Q: The target is a bacterial protein with a putative restriction endonuclease domain, and this sequence may be just one domain of it: MGERAIVSAQDPIRLGPHSEPQPDVALLRPRPDFYASAHPGPEDVLLIVEVAETSADYDRTVKIPLYARHGIPEAWLVDLAEERVEIYRQPGPEGYREIHIARRGDMVSPALVPGLAVAIEEILG

The starting design is a 72-residue minibinder: MLTRKQKVIMRILLILATELFFLAFREYFRYRRENGGDEDEEEDIRIFRAAFEDFLEYILEEFRKIFERAEQ

Where does it sit, and how are swaps judged?

A: Its two helices lie against a largely hydrophobic patch of strands and loops, edged with charged residues. Every structure and every effect on binding here is computed by a predictive model rather than measured. Each round starts from the best design so far, the template, and is compared with it.

Q: What comes of phenylalanine in place of Glu19, alanine in place of Leu23, glycine in place of Ala24 and glutamate in place of Lys65?

A: Predicted affinity is about unchanged, so the template stays. Phe19 adds target Gly115 to the existing Leu116 contact. Positions 23 and 24 let go of target Gly115 and Arg4, and position 65 loses its salt bridge to target Asp11. Gains and losses may cancel.

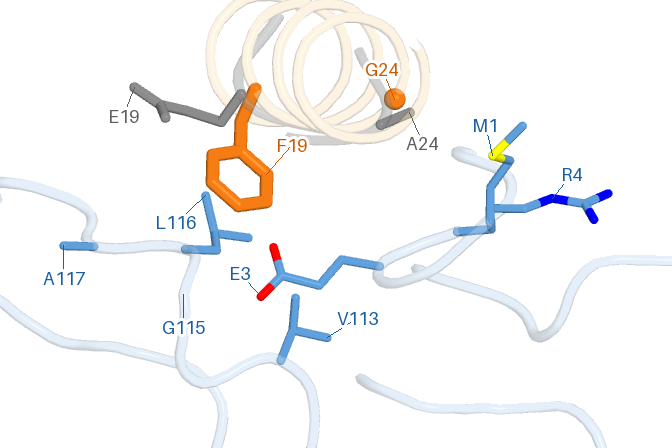
Phenylalanine in place of Glu19 and glycine in place of Ala24, old side chains gray and new orange, with target Arg4, Gly115 and Leu116 in blue. Throughout, dashed lines are the polar contacts of just the one model drawn; only those that persist from model to model count as bonds in the text.

Q: And serine in place of Arg4, threonine in place of Ile9, lysine in place of Leu16 and leucine in place of Phe21?

A: Predicted affinity falls steeply, and the binder cannot be placed reliably. In the template, binder Arg4 pairs with target Glu83, while Leu16 nestles among target Val7, Leu27 and Leu116. Losing that pair or burying a charge could hurt, but neither is tested alone.

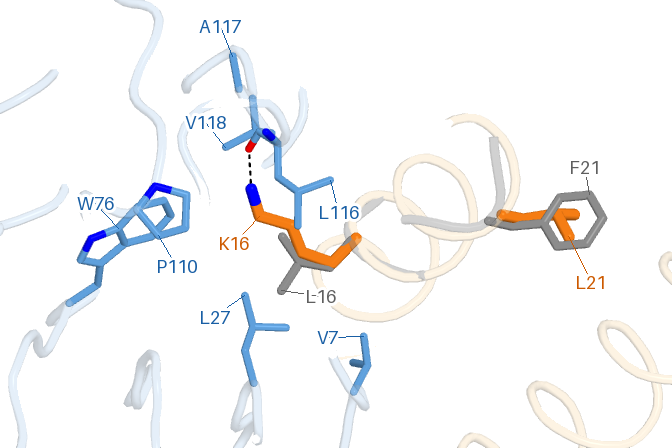
Lysine in place of Leu16 and leucine in place of Phe21, with target Val7, Leu27 and Leu116.

Q: How about phenylalanine in place of Leu20, leucine in place of Glu27, arginine in place of Lys65 and valine in place of Ile66?

A: Here predicted affinity falls. Leu20 rests on target Ala5 and Leu116, whereas Phe20 lies along target Glu3, Arg4 and Ala5, perhaps too bulky for the original spot. Binder Leu23 also loses target Gly115, though Arg65 preserves the salt bridge.

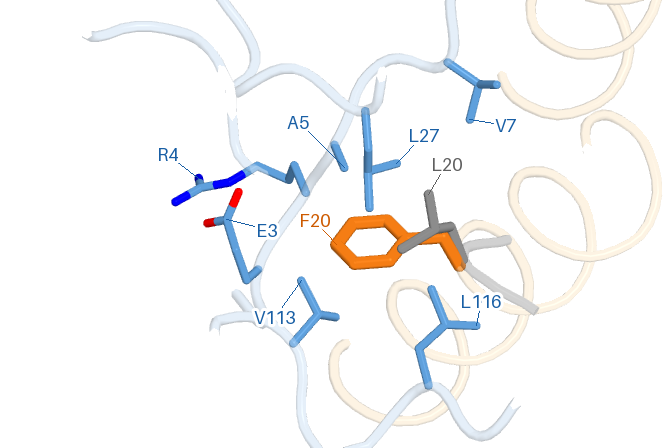
Phenylalanine in place of Leu20, with target Glu3, Arg4, Ala5 and Leu116.

Q: What does valine in place of Phe55 do?

A: Predicted affinity rises, and this becomes the template. Phe55, on the second helix, has no lasting target contact, and Val55 only grazes target Arg4. The contacts do not explain the gain.

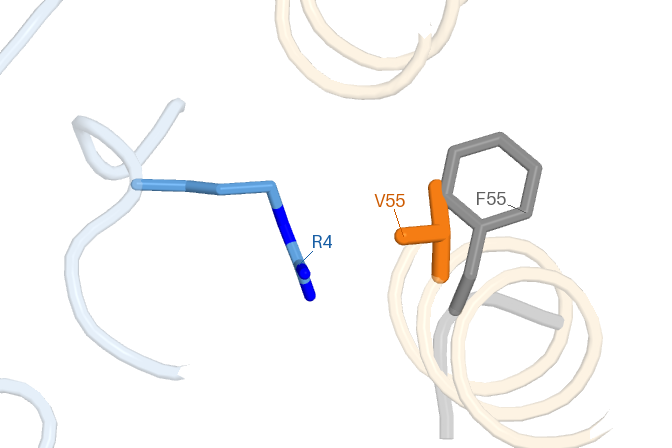
Valine in place of Phe55, with target Arg4.

Q: Next, histidine in place of Ile9, and methionine in place of each of Arg11, Glu19 and Tyr28?

A: There is a large fall in predicted affinity. Met11 loses arginine's hydrogen bonds to the backbone of target Glu122 and Ile123. His9 gains a backbone bond to target Asp24 but leaves Val51, Met28 leaves target Met1, and binder Lys5 loses its salt bridge to target Asp24. Any of these losses could contribute.

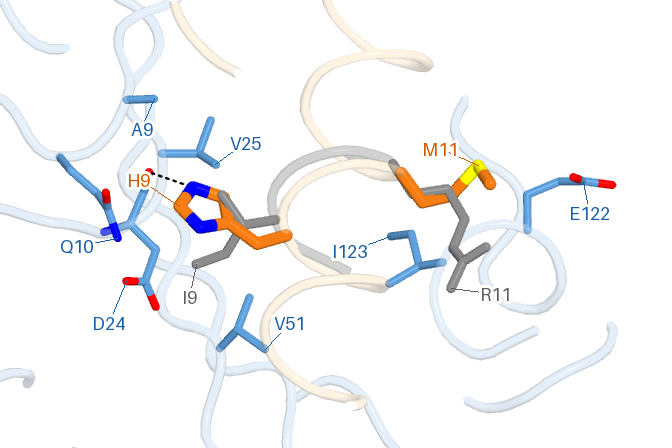
Histidine in place of Ile9 and methionine in place of Arg11, with target Asp24, Val51, Glu122 and Ile123.

Q: And alanine in place of Leu20?

A: Predicted affinity holds about level, and the swap is not kept. Leucine lies against target Ala5, Leu27 and Leu116, while alanine hardly reaches the surface, so that packing seems dispensable.

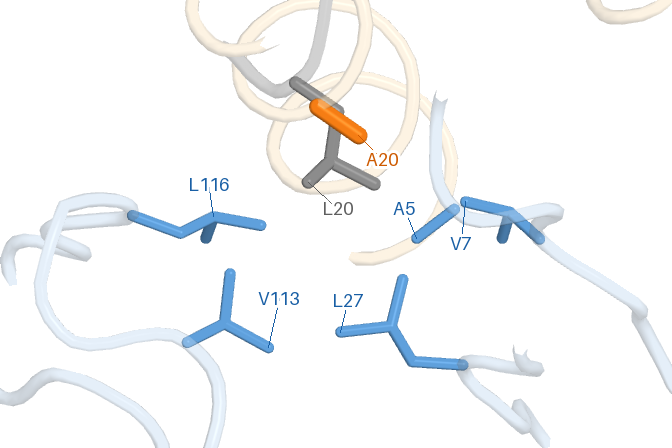
Alanine in place of Leu20, with target Ala5, Leu27 and Leu116.

Q: What about methionine in place of Ile9, glycine in place of Glu19, arginine in place of Tyr31 and valine in place of Ile66?

A: With these, predicted affinity rises, and all four enter the template. Flexible Met9 keeps target Asp24 and Val51 and also reaches Gln10; the other three make little or no contact. Binder Lys65 gains a hydrogen bond to the backbone of target Ala9. The added contacts may help, but no single swap can take the credit.

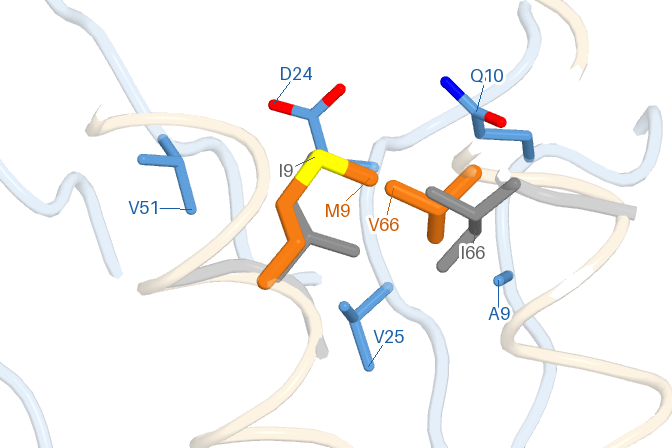
Methionine in place of Ile9 and valine in place of Ile66, with target Gln10, Asp24 and Val51.

Q: How does isoleucine in place of Lys65 fare?

A: Predicted affinity falls. Isoleucine can form neither the salt bridge to target Asp11 nor the bond to Ala9. Glutamate here was tolerated in the first round, alongside other swaps and before lysine had that bond, so lysine's value probably depends on context.

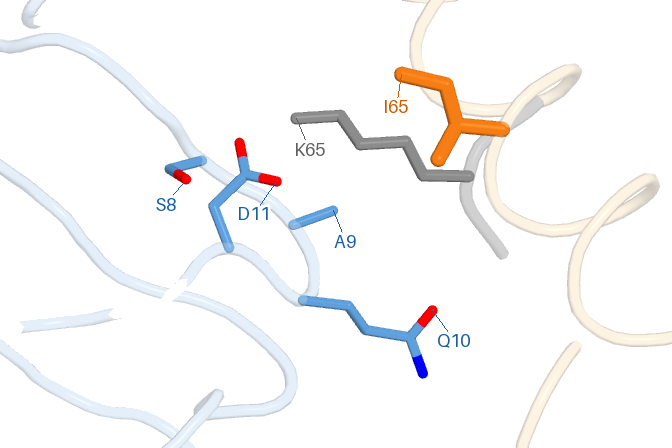
Isoleucine in place of Lys65, with target Ala9 and Asp11.

Q: And valine in place of Ile12?

A: Little changes in predicted affinity, and Ile12 stays. Valine retains target Val25 and Ile123 and adds Val49, suggesting that either branched side chain suits this hydrophobic spot.

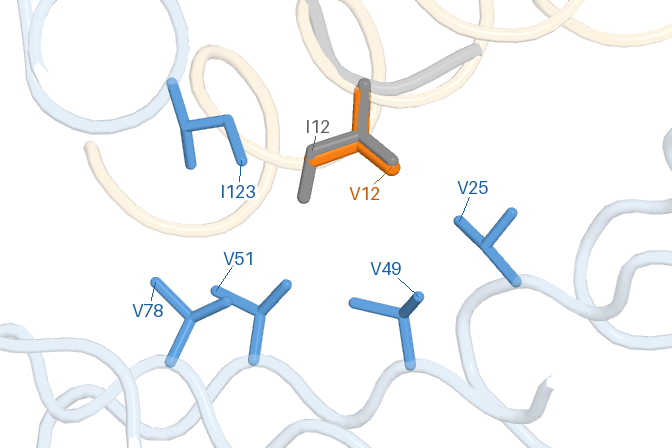
Valine in place of Ile12, with target Val25, Val49 and Ile123.

Q: What follows from leucine in place of Arg4, methionine in place of Phe21, valine in place of Tyr58 and glutamate in place of Lys65?

A: Predicted affinity falls sharply. Leu4 still touches target Leu80 but lacks arginine's backbone bonds and its salt bridge to target Glu83. Val58 gives up tyrosine's hydrogen bond to target Val7 and its packing against Phe34, and Glu65 disengages. Losing polar anchors on both helices is a likely cause.

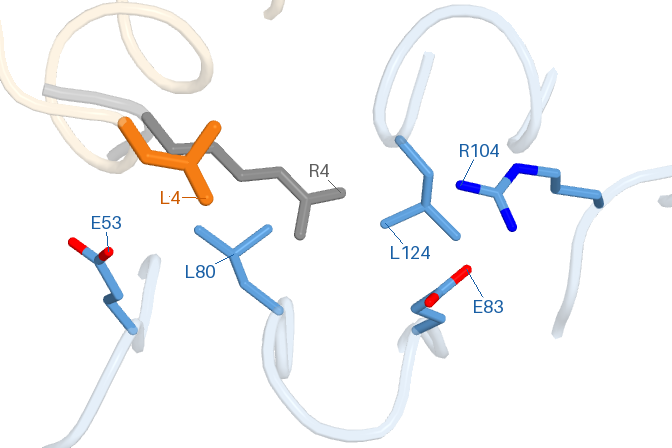
Leucine in place of binder Arg4, with target Glu53, Leu80, Glu83 and Leu124.

Q: What about isoleucine in place of Leu13?

A: It leaves predicted affinity much the same, and the template stands. The similarly sized Ile13 keeps target Ala9 and Val25 and picks up Val7, which binder Leu16 loses, possibly an even trade.

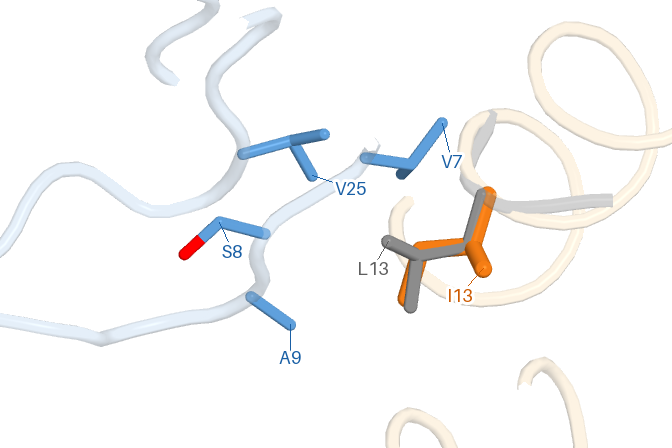
Isoleucine in place of Leu13, with target Val7, Ala9 and Val25.

Q: And isoleucine in place of Leu13 with serine in place of Ala17, alanine in place of Leu20 and arginine in place of Glu27?

A: Predicted affinity rises, and all four carry forward. Arg27 hydrogen-bonds to the backbone of target Glu3, where glutamate had no stable contact. Ile13 meets target Val7 and Val25, Ser17 brushes target Val7, and Ala20 keeps target Ala5. The swaps at 13 and 20 were each neutral alone, making Arg27 a plausible contributor, though Ser17 or the combination could matter.

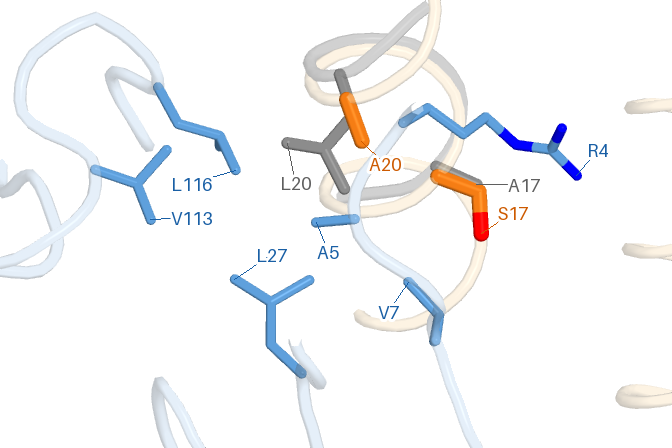
Alanine in place of Leu20 and serine in place of Ala17, with target Ala5, Val7 and Leu116.

Q: How about asparagine in place of Ala70?

A: Predicted affinity barely moves, so Ala70 remains. This position near the binder's end looks peripheral: alanine makes no regular contact, and asparagine just skims target Gln10.

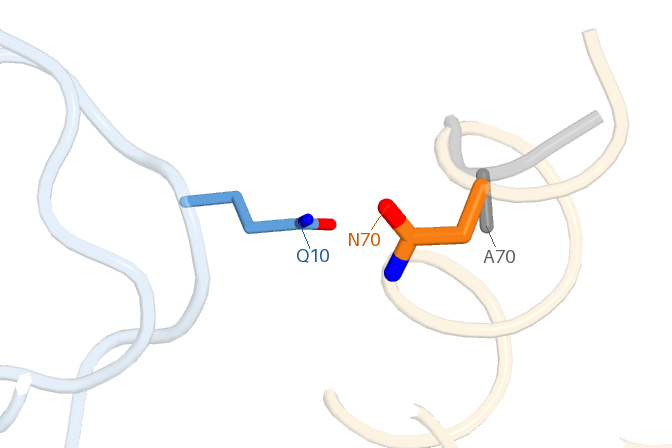
Asparagine in place of Ala70, with target Gln10.

Q: What happens with arginine in place of Val8, isoleucine in place of Leu16, proline in place of Ala24 and leucine in place of Tyr28?

A: Predicted affinity falls a long way. Arg8 leaves target Val51 and bonds to the backbone of Ile123 and Leu124, while binder Arg4 loses its links to target Glu83 and Leu124. Leu28 drops target Met1. The arginines may compete, and proline may distort the first helix.

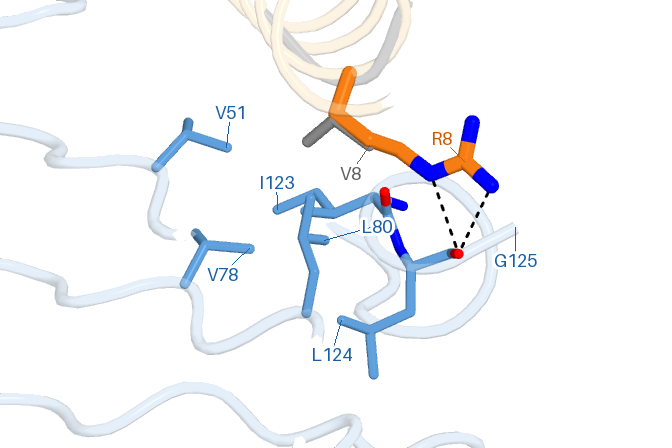
Arginine in place of Val8, with target Val51, Leu80, Ile123 and Leu124.

Q: And valine in place of Ile15, glutamate in place of Phe21, valine in place of Leu23 and phenylalanine in place of Glu62?

A: This round brings a steep fall in predicted affinity. Val15 loses target Glu122, Phe62 cannot keep glutamate's hydrogen bond to target Ala9, and Glu21 trades packing against target Met1 for a salt bridge with target Arg4. The new charge pair apparently cannot offset the combined losses.

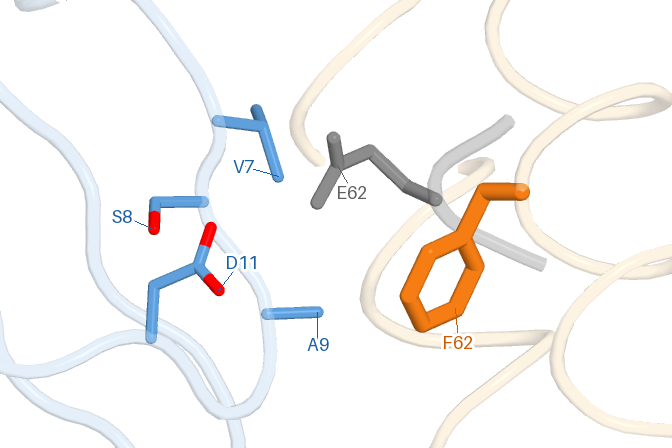
Phenylalanine in place of Glu62, with target Ala9 and Asp11.

Q: What of methionine in place of Val8, tryptophan in place of Ile13, valine in place of Gly19 and asparagine in place of Val55?

A: Predicted affinity falls heavily, with no trustworthy arrangement of the complex. In the template, Val8 fits against target Val51 and Leu80, and Ile13 against target Val7 and Val25. Larger side chains might crowd these spots, but that is inferred from the old contacts only.

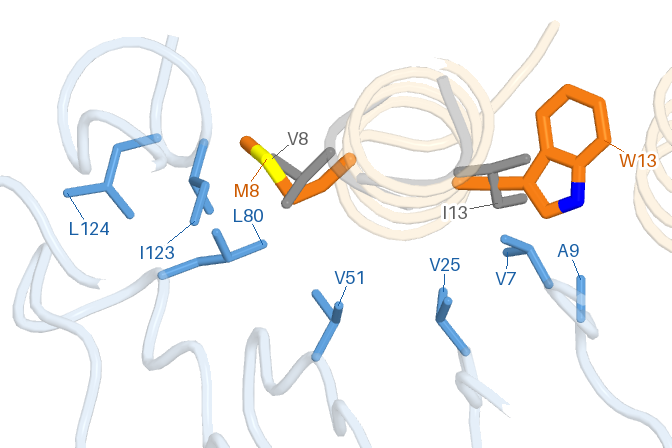
Methionine in place of Val8 and tryptophan in place of Ile13, with target Val7, Val25, Val51 and Leu80.

Q: And valine in place of Leu23 by itself?

A: Predicted affinity is essentially steady, and Leu23 stays. Both side chains cover target Gly115 and Leu116, so the earlier fall involving Val23 probably depended on the accompanying swaps.

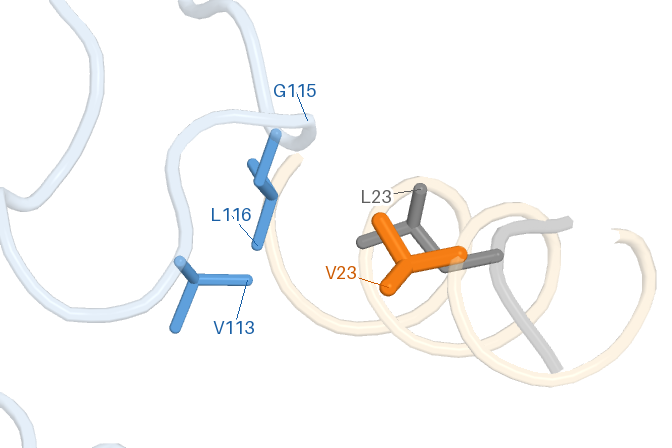
Valine in place of Leu23, with target Val113, Gly115 and Leu116.

Q: Which design is best overall?

A: The template from round twelve, with predicted affinity far above the start and a confidently modelled interface. It carries Met9, Ile13, Ser17, Gly19, Ala20, Arg27, Arg31, Val55 and Val66, and reads: MLTRKQKVMMRIILILSTGAFFLAFRRYFRRRRENGGDEDEEEDIRIFRAAFEDVLEYILEEFRKVFERAEQ

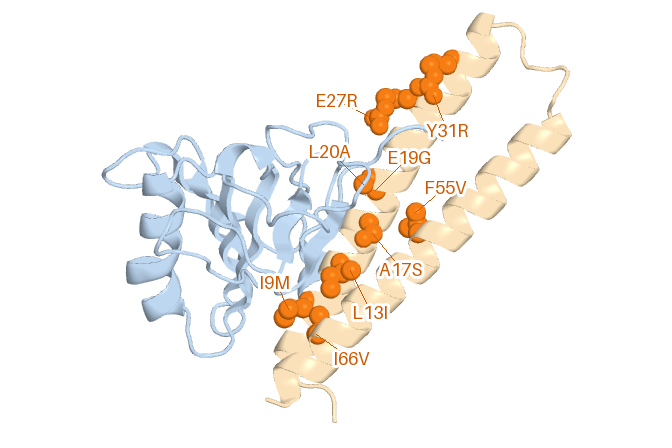
The final complex, target pale blue and binder pale orange, with side chains that differ from the start as orange spheres.

Q: What does this target want from a binder?

A: The predictions favor moderately sized hydrophobic side chains at binder positions 8, 9, 12, 13, 15 and 16, covering the patch around target Val25, Val51 and Leu116. Around that core they favor polar anchors: binder Arg4 to target Glu83, Lys5 to target Asp24 and Lys65 to target Asp11, with Arg11, Arg27, Tyr58 and Glu62 bonding to the target's backbone. Valine is preferred over phenylalanine at binder position 55, while 12, 20 and 23 tolerate smaller side chains.

They disfavor charge or much added bulk in the core, proline within the first helix, and removal of the anchors. Most of those warnings come from grouped swaps, so they are less certain for any one position.